How do you grip a surface that is greasy in one place and charged right next door? Our target, an antibiotic biosynthesis monooxygenase from Gammaproteobacteria, poses that problem. Its site combines hydrophobic strands, helices studded with alanines and acids, and loops carrying arginines. A binder has to cover the nonpolar parts without stranding a charge away from water.

Here is the target: MSAPDTPLVFYVKLQVKPERVQDWLDALHTLVDRMADEPAFVSCDLHRDAQDPTLFTLYERWNEASVEDFLAHQSTDYRAAYDALLPELLQRPREPQVLELLQSWR

And here is our starting binder, a nanobody: QVQLAESGGGLVQPGGSLRLSCSASGGDISYYVMGWYRQAPGKQRELVASIGSSRIDYTNYADSVKGRFTISRDNVEKRVYLEMNNLKPEDTAVYYCNAFLYPLDYWGQGTQVTVSS

The two are predicted to dock like this:
Amino acid sequence: MSAPDTPLVFYVKLQVKPERVQDWLDALHTLVDRMADEPAFVSCDLHRDAQDPTLFTLYERWNEASVEDFLAHQSTDYRAAYDALLPELLQRPREPQVLELLQSWR
Amino acid sequence: QVQLAESGGGLVQPGGSLRLSCSASGGDISYYVMGWYRQAPGKQRELVASIGSSRIDYTNYADSVKGRFTISRDNVEKRVYLEMNNLKPEDTAVYYCNAFLYPLDYWGQGTQVTVSS
């Protein structure tokens, strides 16, 4: 059965402690490099806010039918390591959103 | 989807102790990083303690609570605990249980802890 035509989309906002930005970038690189090898991975865009050098966003697309299906595949050591470290790197809890694609322009 | 409920808050005198409990339902929490956060009036929600999933032995504490608070988890009973000793007025806040598994967070409704004579 082929995957749905539209990806599962996450938008995650992260306010990182100023002195820990490089630590977070390193941990994120380690994580995403491993996630990029997964069959369901489509893309991950990392942006830094143009005004606040400690504010970052991740825009992720995954070839999964639902959040439930996605979470069923999240038992990996590299996610566990990232998730355990992340709370100490942030100024406040991350802000995830699950998005629904309505329209694309090319 | 995990659902969380906190209990064990209340009024306690300075120097006293409380044990917070968080019950999880709707999923297996063994893969989640579990945590306790708190929010005092007019302040942002802040990390108190976090504990790694079954795959990683890791705990983290805010500097302000080190040596006084202990986080633990029971994956069989789907519970997370926060043992709070030597409580101080500045520990007064609503305490929230958190579960996260990349990239999502789940939160409880909170339980009030008040440290006052």

Residues are numbered sequentially along each chain, not by an antibody scheme. Every structure and effect you will meet is computed, with a prediction of the interface standing in for measurement. Each candidate is built on, and compared with, the best design so far, which we call the parent sequence.

## Candidate 1: R55L/L101Y

In the binder's CDR2, R55 forms a salt bridge with the target's D77, hydrogen-bonds to S75 and touches T76 and A80. In CDR3, L101 lies against the target's L71 and Q74.

R55L/L101Y makes predicted binding stronger, and becomes the parent sequence. L55 keeps only the contacts with T76 and A80, while Y101 meets L71 and T76. The salt bridge appears dispensable, perhaps because water competes for it, but we cannot divide the credit between the mutations.

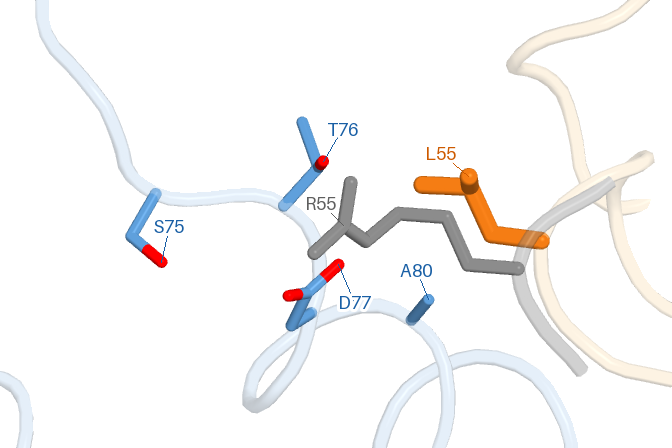
R55L beside the target's S75, T76, D77 and A80, with the old side chain gray, the new one orange and target residues blue. Each close-up shows one of several predicted models, with close polar atoms joined by dashes; some don't hold up in repeat predictions, and the text doesn't count them.

## Candidate 2: F100D

The ring of F100, in CDR3, rests against the target's D83, R94 and P96.

In the modelled complex, F100D is a strongly affinity-reducing change. The aspartate does form a salt bridge with R94, but the ring's packing is gone. Putting a negative charge near the target's D83 probably adds to the cost.

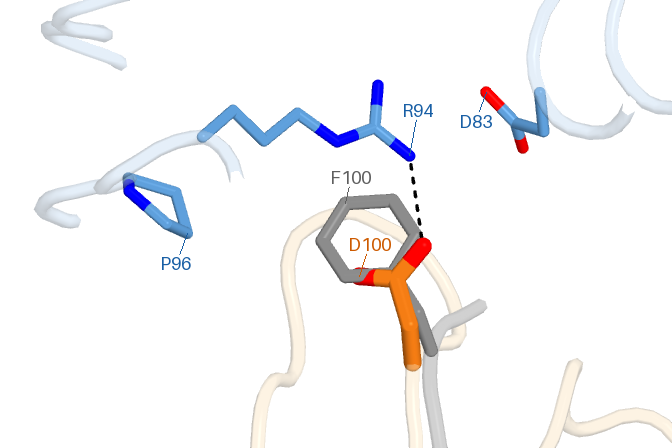
F100D with the target's D83, R94 and P96.

## Candidate 3: V33W/Y101T

V33, in CDR1, touches the target's D83, and Y101 touches its L71 and T76.

Against the parent sequence, this variant's predicted affinity is far lower. The model cannot place it reliably, so we have no new contacts to read. Tryptophan may crowd the helix, or threonine may fall short of L71.

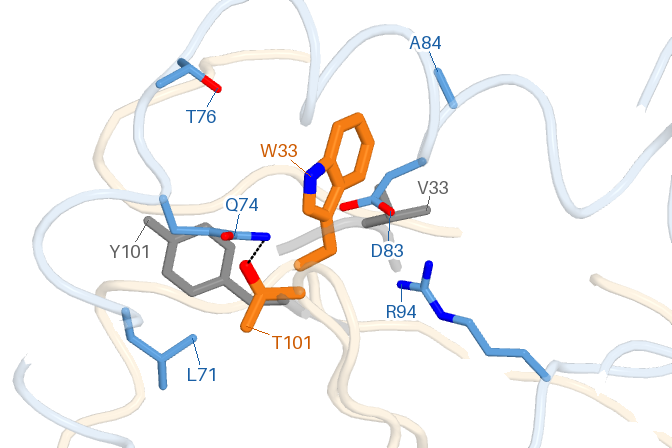
V33W/Y101T near the target's L71, T76, D83 and A84.

## Candidate 4: I56W/Y58L/Y101W/D105N

In CDR2, I56 covers the target's A80, A81 and A84, while Y58 touches A84 and L85 and hydrogen-bonds to E88. In CDR3, Y101 meets the target's L71 and T76, and D105 its P96.

The computed consequence is greatly weakened binding, with no trustworthy arrangement of the complex. Added bulk and lost polar groups are both suspects, and we cannot single out a mutation.

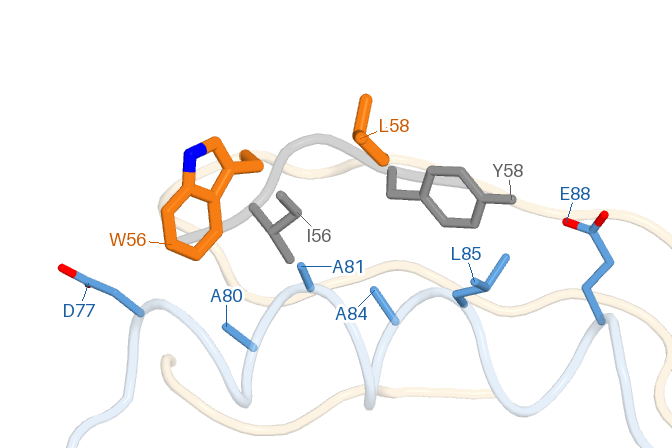
I56W and Y58L, laid onto the earlier design's pose, near the target's A80, A81, A84, L85 and E88.

## Candidate 5: F100A

We return to the binder's F100, still against the target's D83, R94 and P96.

F100A is expected to render the binder less potent at binding the target. Alanine reaches only D83, and contacts shift elsewhere in the interface. The ring seems useful in this version of the loop, and the milder loss than with aspartate suggests that the charge carried its own penalty.

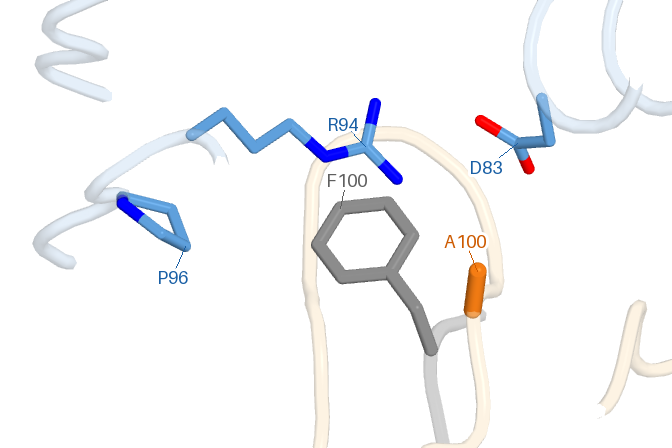
F100A with the target's D83, R94 and P96.

## Candidate 6: Y58K

The binder's Y58 lies across the target's A84 and L85, offering its hydroxyl to E88.

Y58K makes predicted binding essentially no different, so the parent sequence stays. Lysine keeps the contacts with A84 and L85 and forms a salt bridge with E88. A carbon chain with a charged tip can apparently do the job of a ring with a hydroxyl.

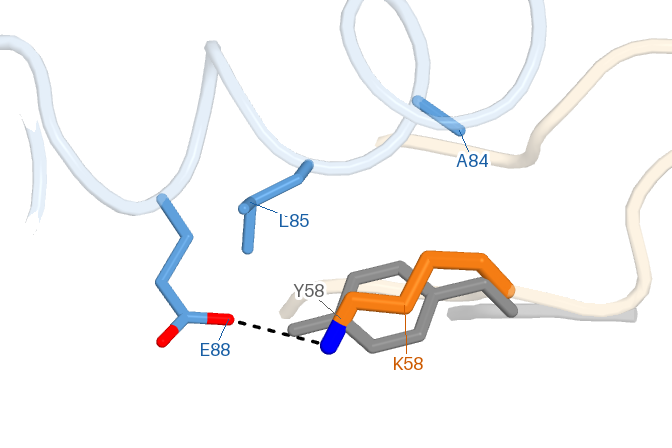
Y58K with the target's A84, L85 and E88.

## Candidate 7: Y31K/Y58R/F100A/Y102G

Y31, in CDR1, has no consistent partner, while Y58 and F100 sit as before. Y102, in CDR3, reaches the target's F10, V12, F70 and R79, and hydrogen-bonds to its E60.

In the modelled complex, this is an affinity-enhancing change, and we carry all four mutations forward. K31 hydrogen-bonds to the backbone of the target's L71, R58 forms a salt bridge with E88, and A100 only grazes R94. G102 uses its backbone to hydrogen-bond to the target's D83 and R94.

Notice that F100A, unfavorable alone, is part of a favorable set. Removing both rings may let CDR3 settle differently, though no single mutation can claim the gain.

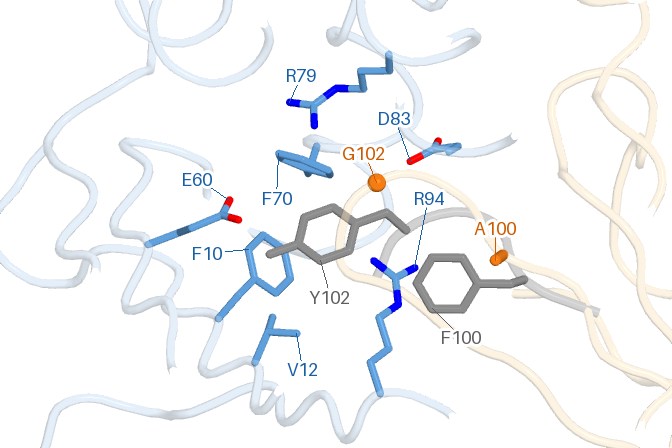
Y102G and F100A near the target's F10, V12, E60, F70, R79, D83 and R94.

## Candidate 8: I56M

The binder's I56 covers the target's A80, A81 and A84.

This variant's predicted affinity is similar to that of the parent sequence, which we keep. Methionine touches the same alanines, suggesting that this shallow patch does not demand a particular shape.

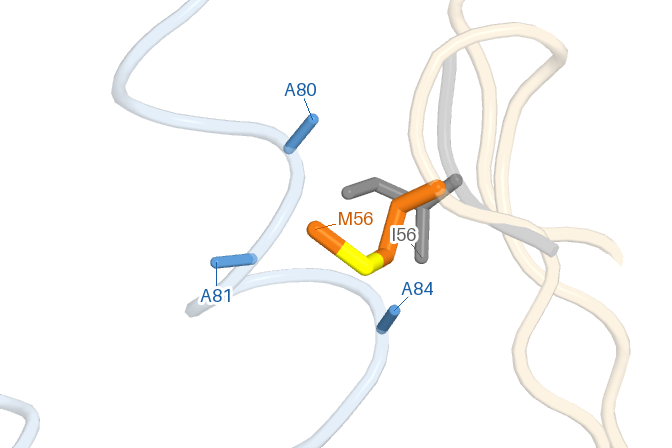
I56M with the target's A80, A81 and A84.

## Candidate 9: S50A/I56Q/Y101V/D105G

In CDR2, S50 touches the target's P87 and I56 covers the alanines. Y101 now contacts the target's L71 and R79 and hydrogen-bonds to the backbone of Q74 and S75. D105 touches the target's P96 and forms a salt bridge with R94.

The computed consequence is greatly weakened binding. A50 and Q56 keep their partners, but V101 and G105 hardly reach the target. That points toward the CDR3 mutations, without isolating either.

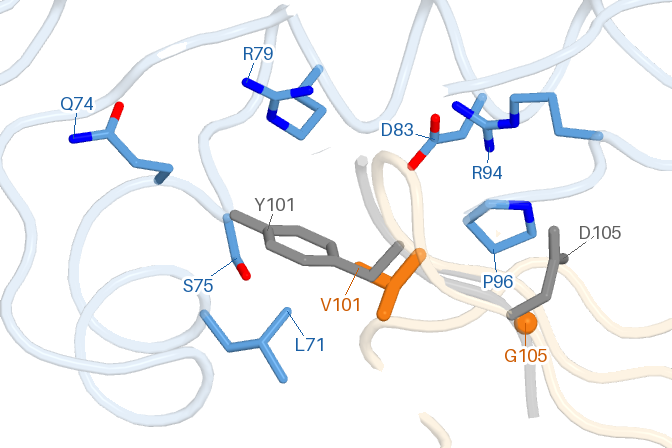
Y101V and D105G near the target's L71, Q74, S75, R79, R94 and P96.

## Candidate 10: A100I

The binder's A100 just brushes the target's R94.

A100I is expected to leave the binder about as potent at binding the target, and we do not adopt it. Isoleucine gains contact with D83, while the binder's K31 and N60 lose hydrogen bonds to the target's backbone. These changes may cancel.

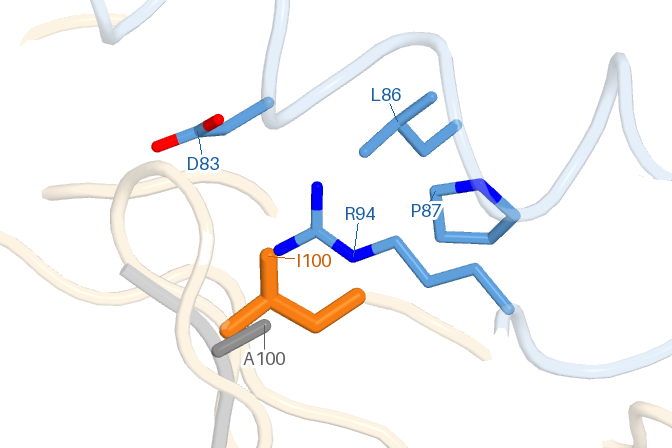
A100I with the target's D83, L86, P87 and R94.

## Candidate 11: K31V/S50D/G52F/L55V

K31 hydrogen-bonds to the backbone of the target's L71. In CDR2, S50 touches the target's P87, G52 skims A84, and L55 meets D77 and A80.

Together these mutations make predicted binding much weaker, and the model finds no convincing placement. Valine cannot replace lysine's hydrogen bond, and a new acid and ring may suit this acidic helix poorly, but the cause remains open.

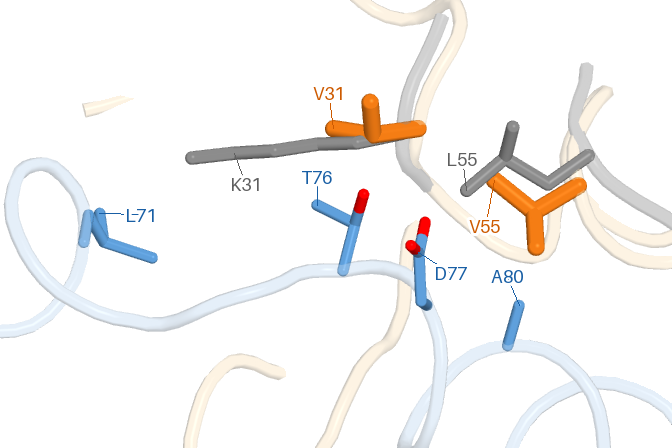
K31V and L55V, laid onto the earlier design's pose, near the target's L71, T76, D77 and A80.

## Candidate 12: L104F

L104, in CDR3, nestles against the target's F10, V67 and L71, and its backbone hydrogen-bonds to R94.

In the modelled complex, L104F is a strongly affinity-reducing change. Phenylalanine actually touches more, adding P96 and V98, but the backbone bond disappears, as do hydrogen bonds from the binder's K31 and Y101. The ring probably pushes the loop out of position.

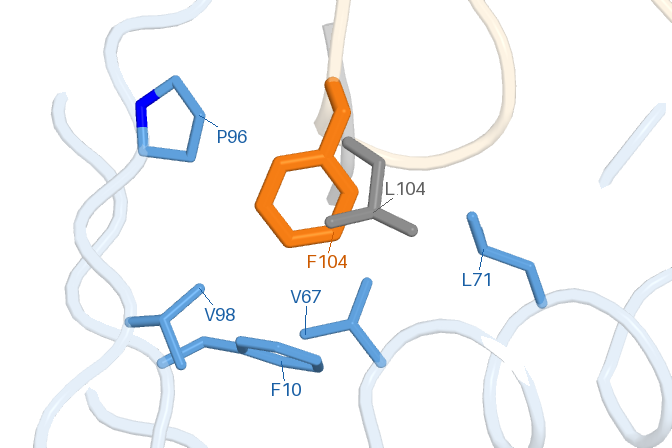
L104F with the target's F10, V67, L71, P96 and V98.

## Candidate 13: Y101L

The binder's Y101 contacts the target's L71 and R79 and hydrogen-bonds to the backbone of Q74 and S75. This mutation restores the starting residue.

The variant's predicted affinity is higher, and it becomes the parent sequence. Leucine lies against L71 and Q74, without those hydrogen bonds. The contacts do not explain the gain, though leucine may fit the remodelled loop more easily. This hints that R55L drove the first candidate's improvement, but the background has since changed.

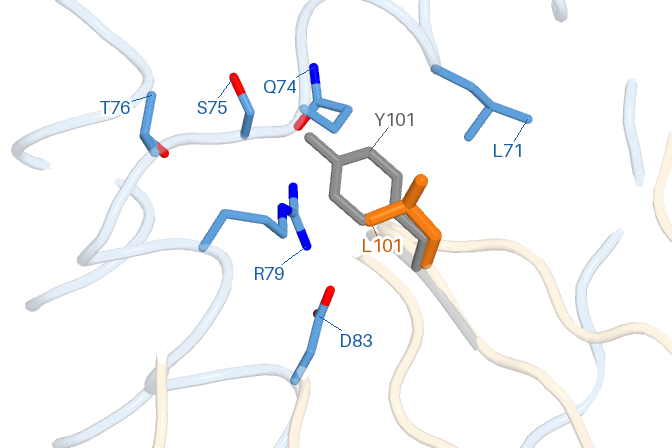
Y101L near the target's L71, Q74, S75 and R79.

## Candidate 14: I56T

The binder's I56 still spans the target's A80, A81 and A84.

The computed consequence of I56T is preserved binding, and the parent sequence stays. Threonine touches only A84, so covering the whole patch seems to matter little.

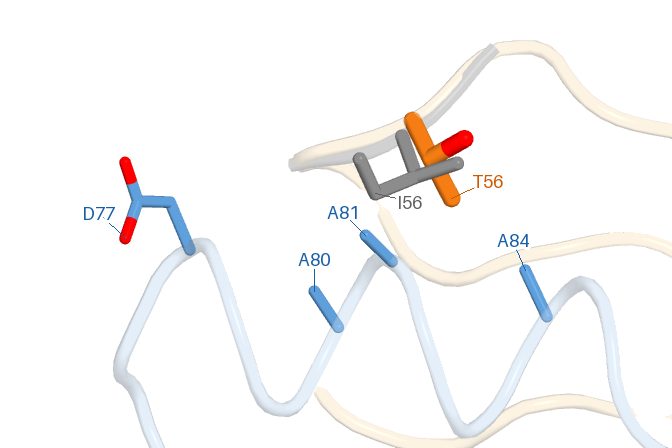
I56T with the target's D77, A80, A81 and A84.

## Candidate 15: G102E/L104M

The backbone of G102 hydrogen-bonds to the target's D83 and R94. L104 touches the target's F10 and L71 and also bonds to R94 through its backbone.

G102E/L104M is expected to render the binder less potent at binding the target. M104 keeps leucine's interactions and adds P96 and V98. E102 reaches the target's L31 and Y82, but loses the bond to R94 and comes close to the target's E60. Repulsion between the glutamates is plausible, though methionine may contribute.

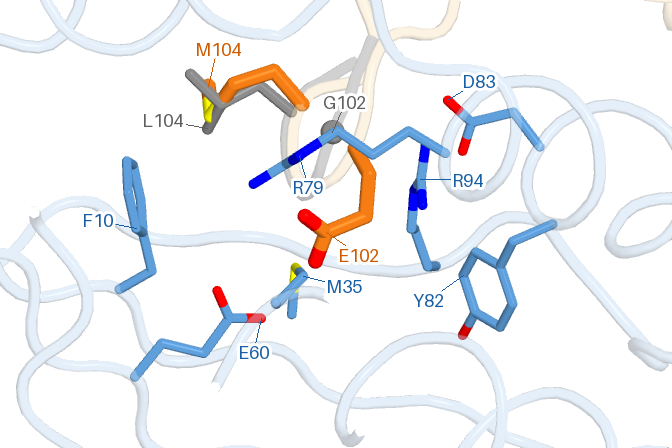
G102E/L104M near the target's F10, E60, Y82, D83 and R94.

## Candidate 16: S50M/S53I/R58M/L104V

In CDR2, S50 touches the target's P87, S53 grazes A80, and R58 lies over A84 and L85, paired with E88. L104 sits as before.

These mutations make predicted binding much weaker. M50 and I53 add contact with the helix, but M58 has no lasting partner. V104 touches the target's F10, F70 and L71 without the backbone bond to R94. The extra nonpolar contact apparently cannot replace the lost polar anchors.

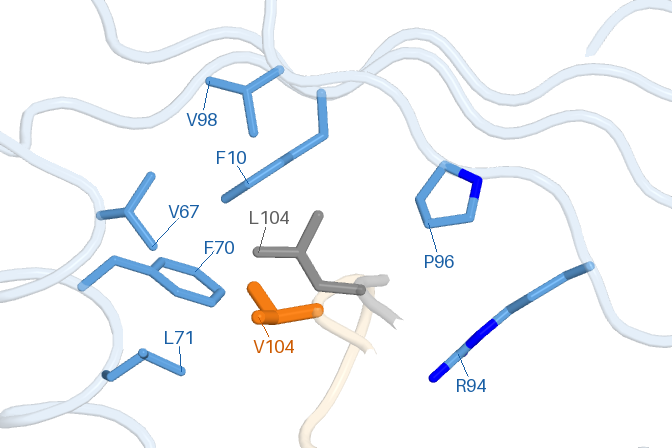
L104V near the target's F10, F70, L71 and R94.

## Candidate 17: S53F/P103F

S53 makes only glancing contact with the target's A80, while P103, in CDR3, sits against its F10 and F70.

The model calls S53F/P103F a strongly affinity-reducing change and gives no dependable complex. Losing proline's rigidity may disturb CDR3, or either ring may be too large.

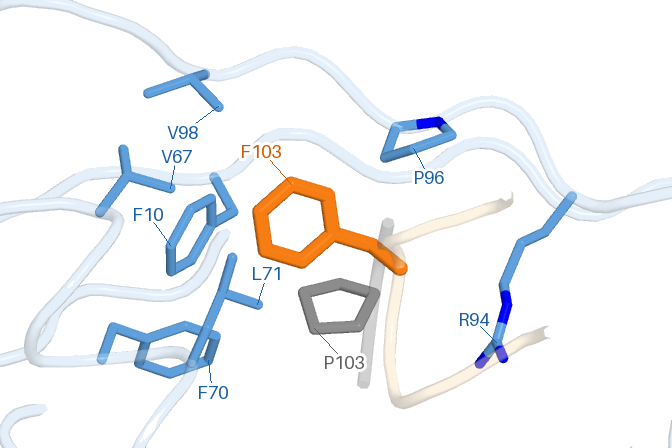
P103F near the target's F10, F70, L71 and R94.

## What this target wants

The best design is candidate 13: QVQLAESGGGLVQPGGSLRLSCSASGGDISKYVMGWYRQAPGKQRELVASIGSSLIDRTNYADSVKGRFTISRDNVEKRVYLEMNNLKPEDTAVYYCNAALGPLDYWGQGTQVTVSS

It differs from the start by Y31K/R55L/Y58R/F100A/Y102G. Its predicted binding is far stronger, and the model is confident in its interface.

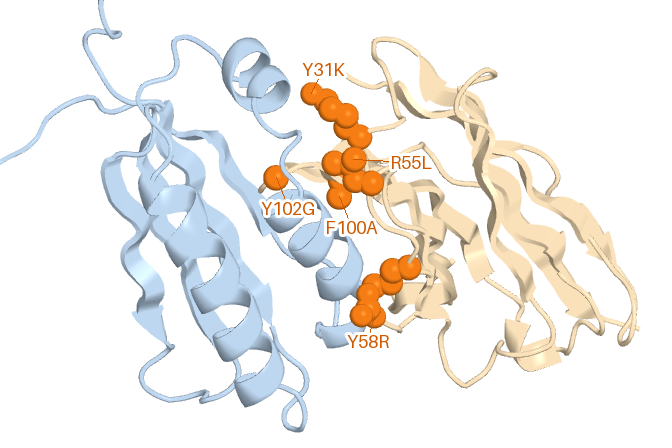
The final complex, with the target pale blue, the binder pale orange and side chains that differ from the start as orange spheres.

The predictions favor a compact CDR3, with L101, P103 and L104 covering the target's F10, F70 and L71. Polar anchors surround that core: the backbone of G102 bonds to the target's D83 and R94, while the backbone of L104 and the side chain of D105 also hold R94.

Along the target's helix, they favor a long side chain with a hydrogen-bonding tip at binder position 58, crossing A84 and L85 to reach E88. Position 56 is forgiving, accepting isoleucine, methionine or threonine, and position 100 takes alanine or isoleucine in the remodelled loop. K31 and L55 belong to favorable sets but are never tested alone. The framework's Y37, L47 and W107 complete the surface against the target's P87 and P93.

The predictions argue against aspartate at binder position 100 and phenylalanine at 104 and, less certainly, against an acid at 102 or short side chains at 101. On this target, they reward extra contact less than a fit that keeps the polar anchors in place.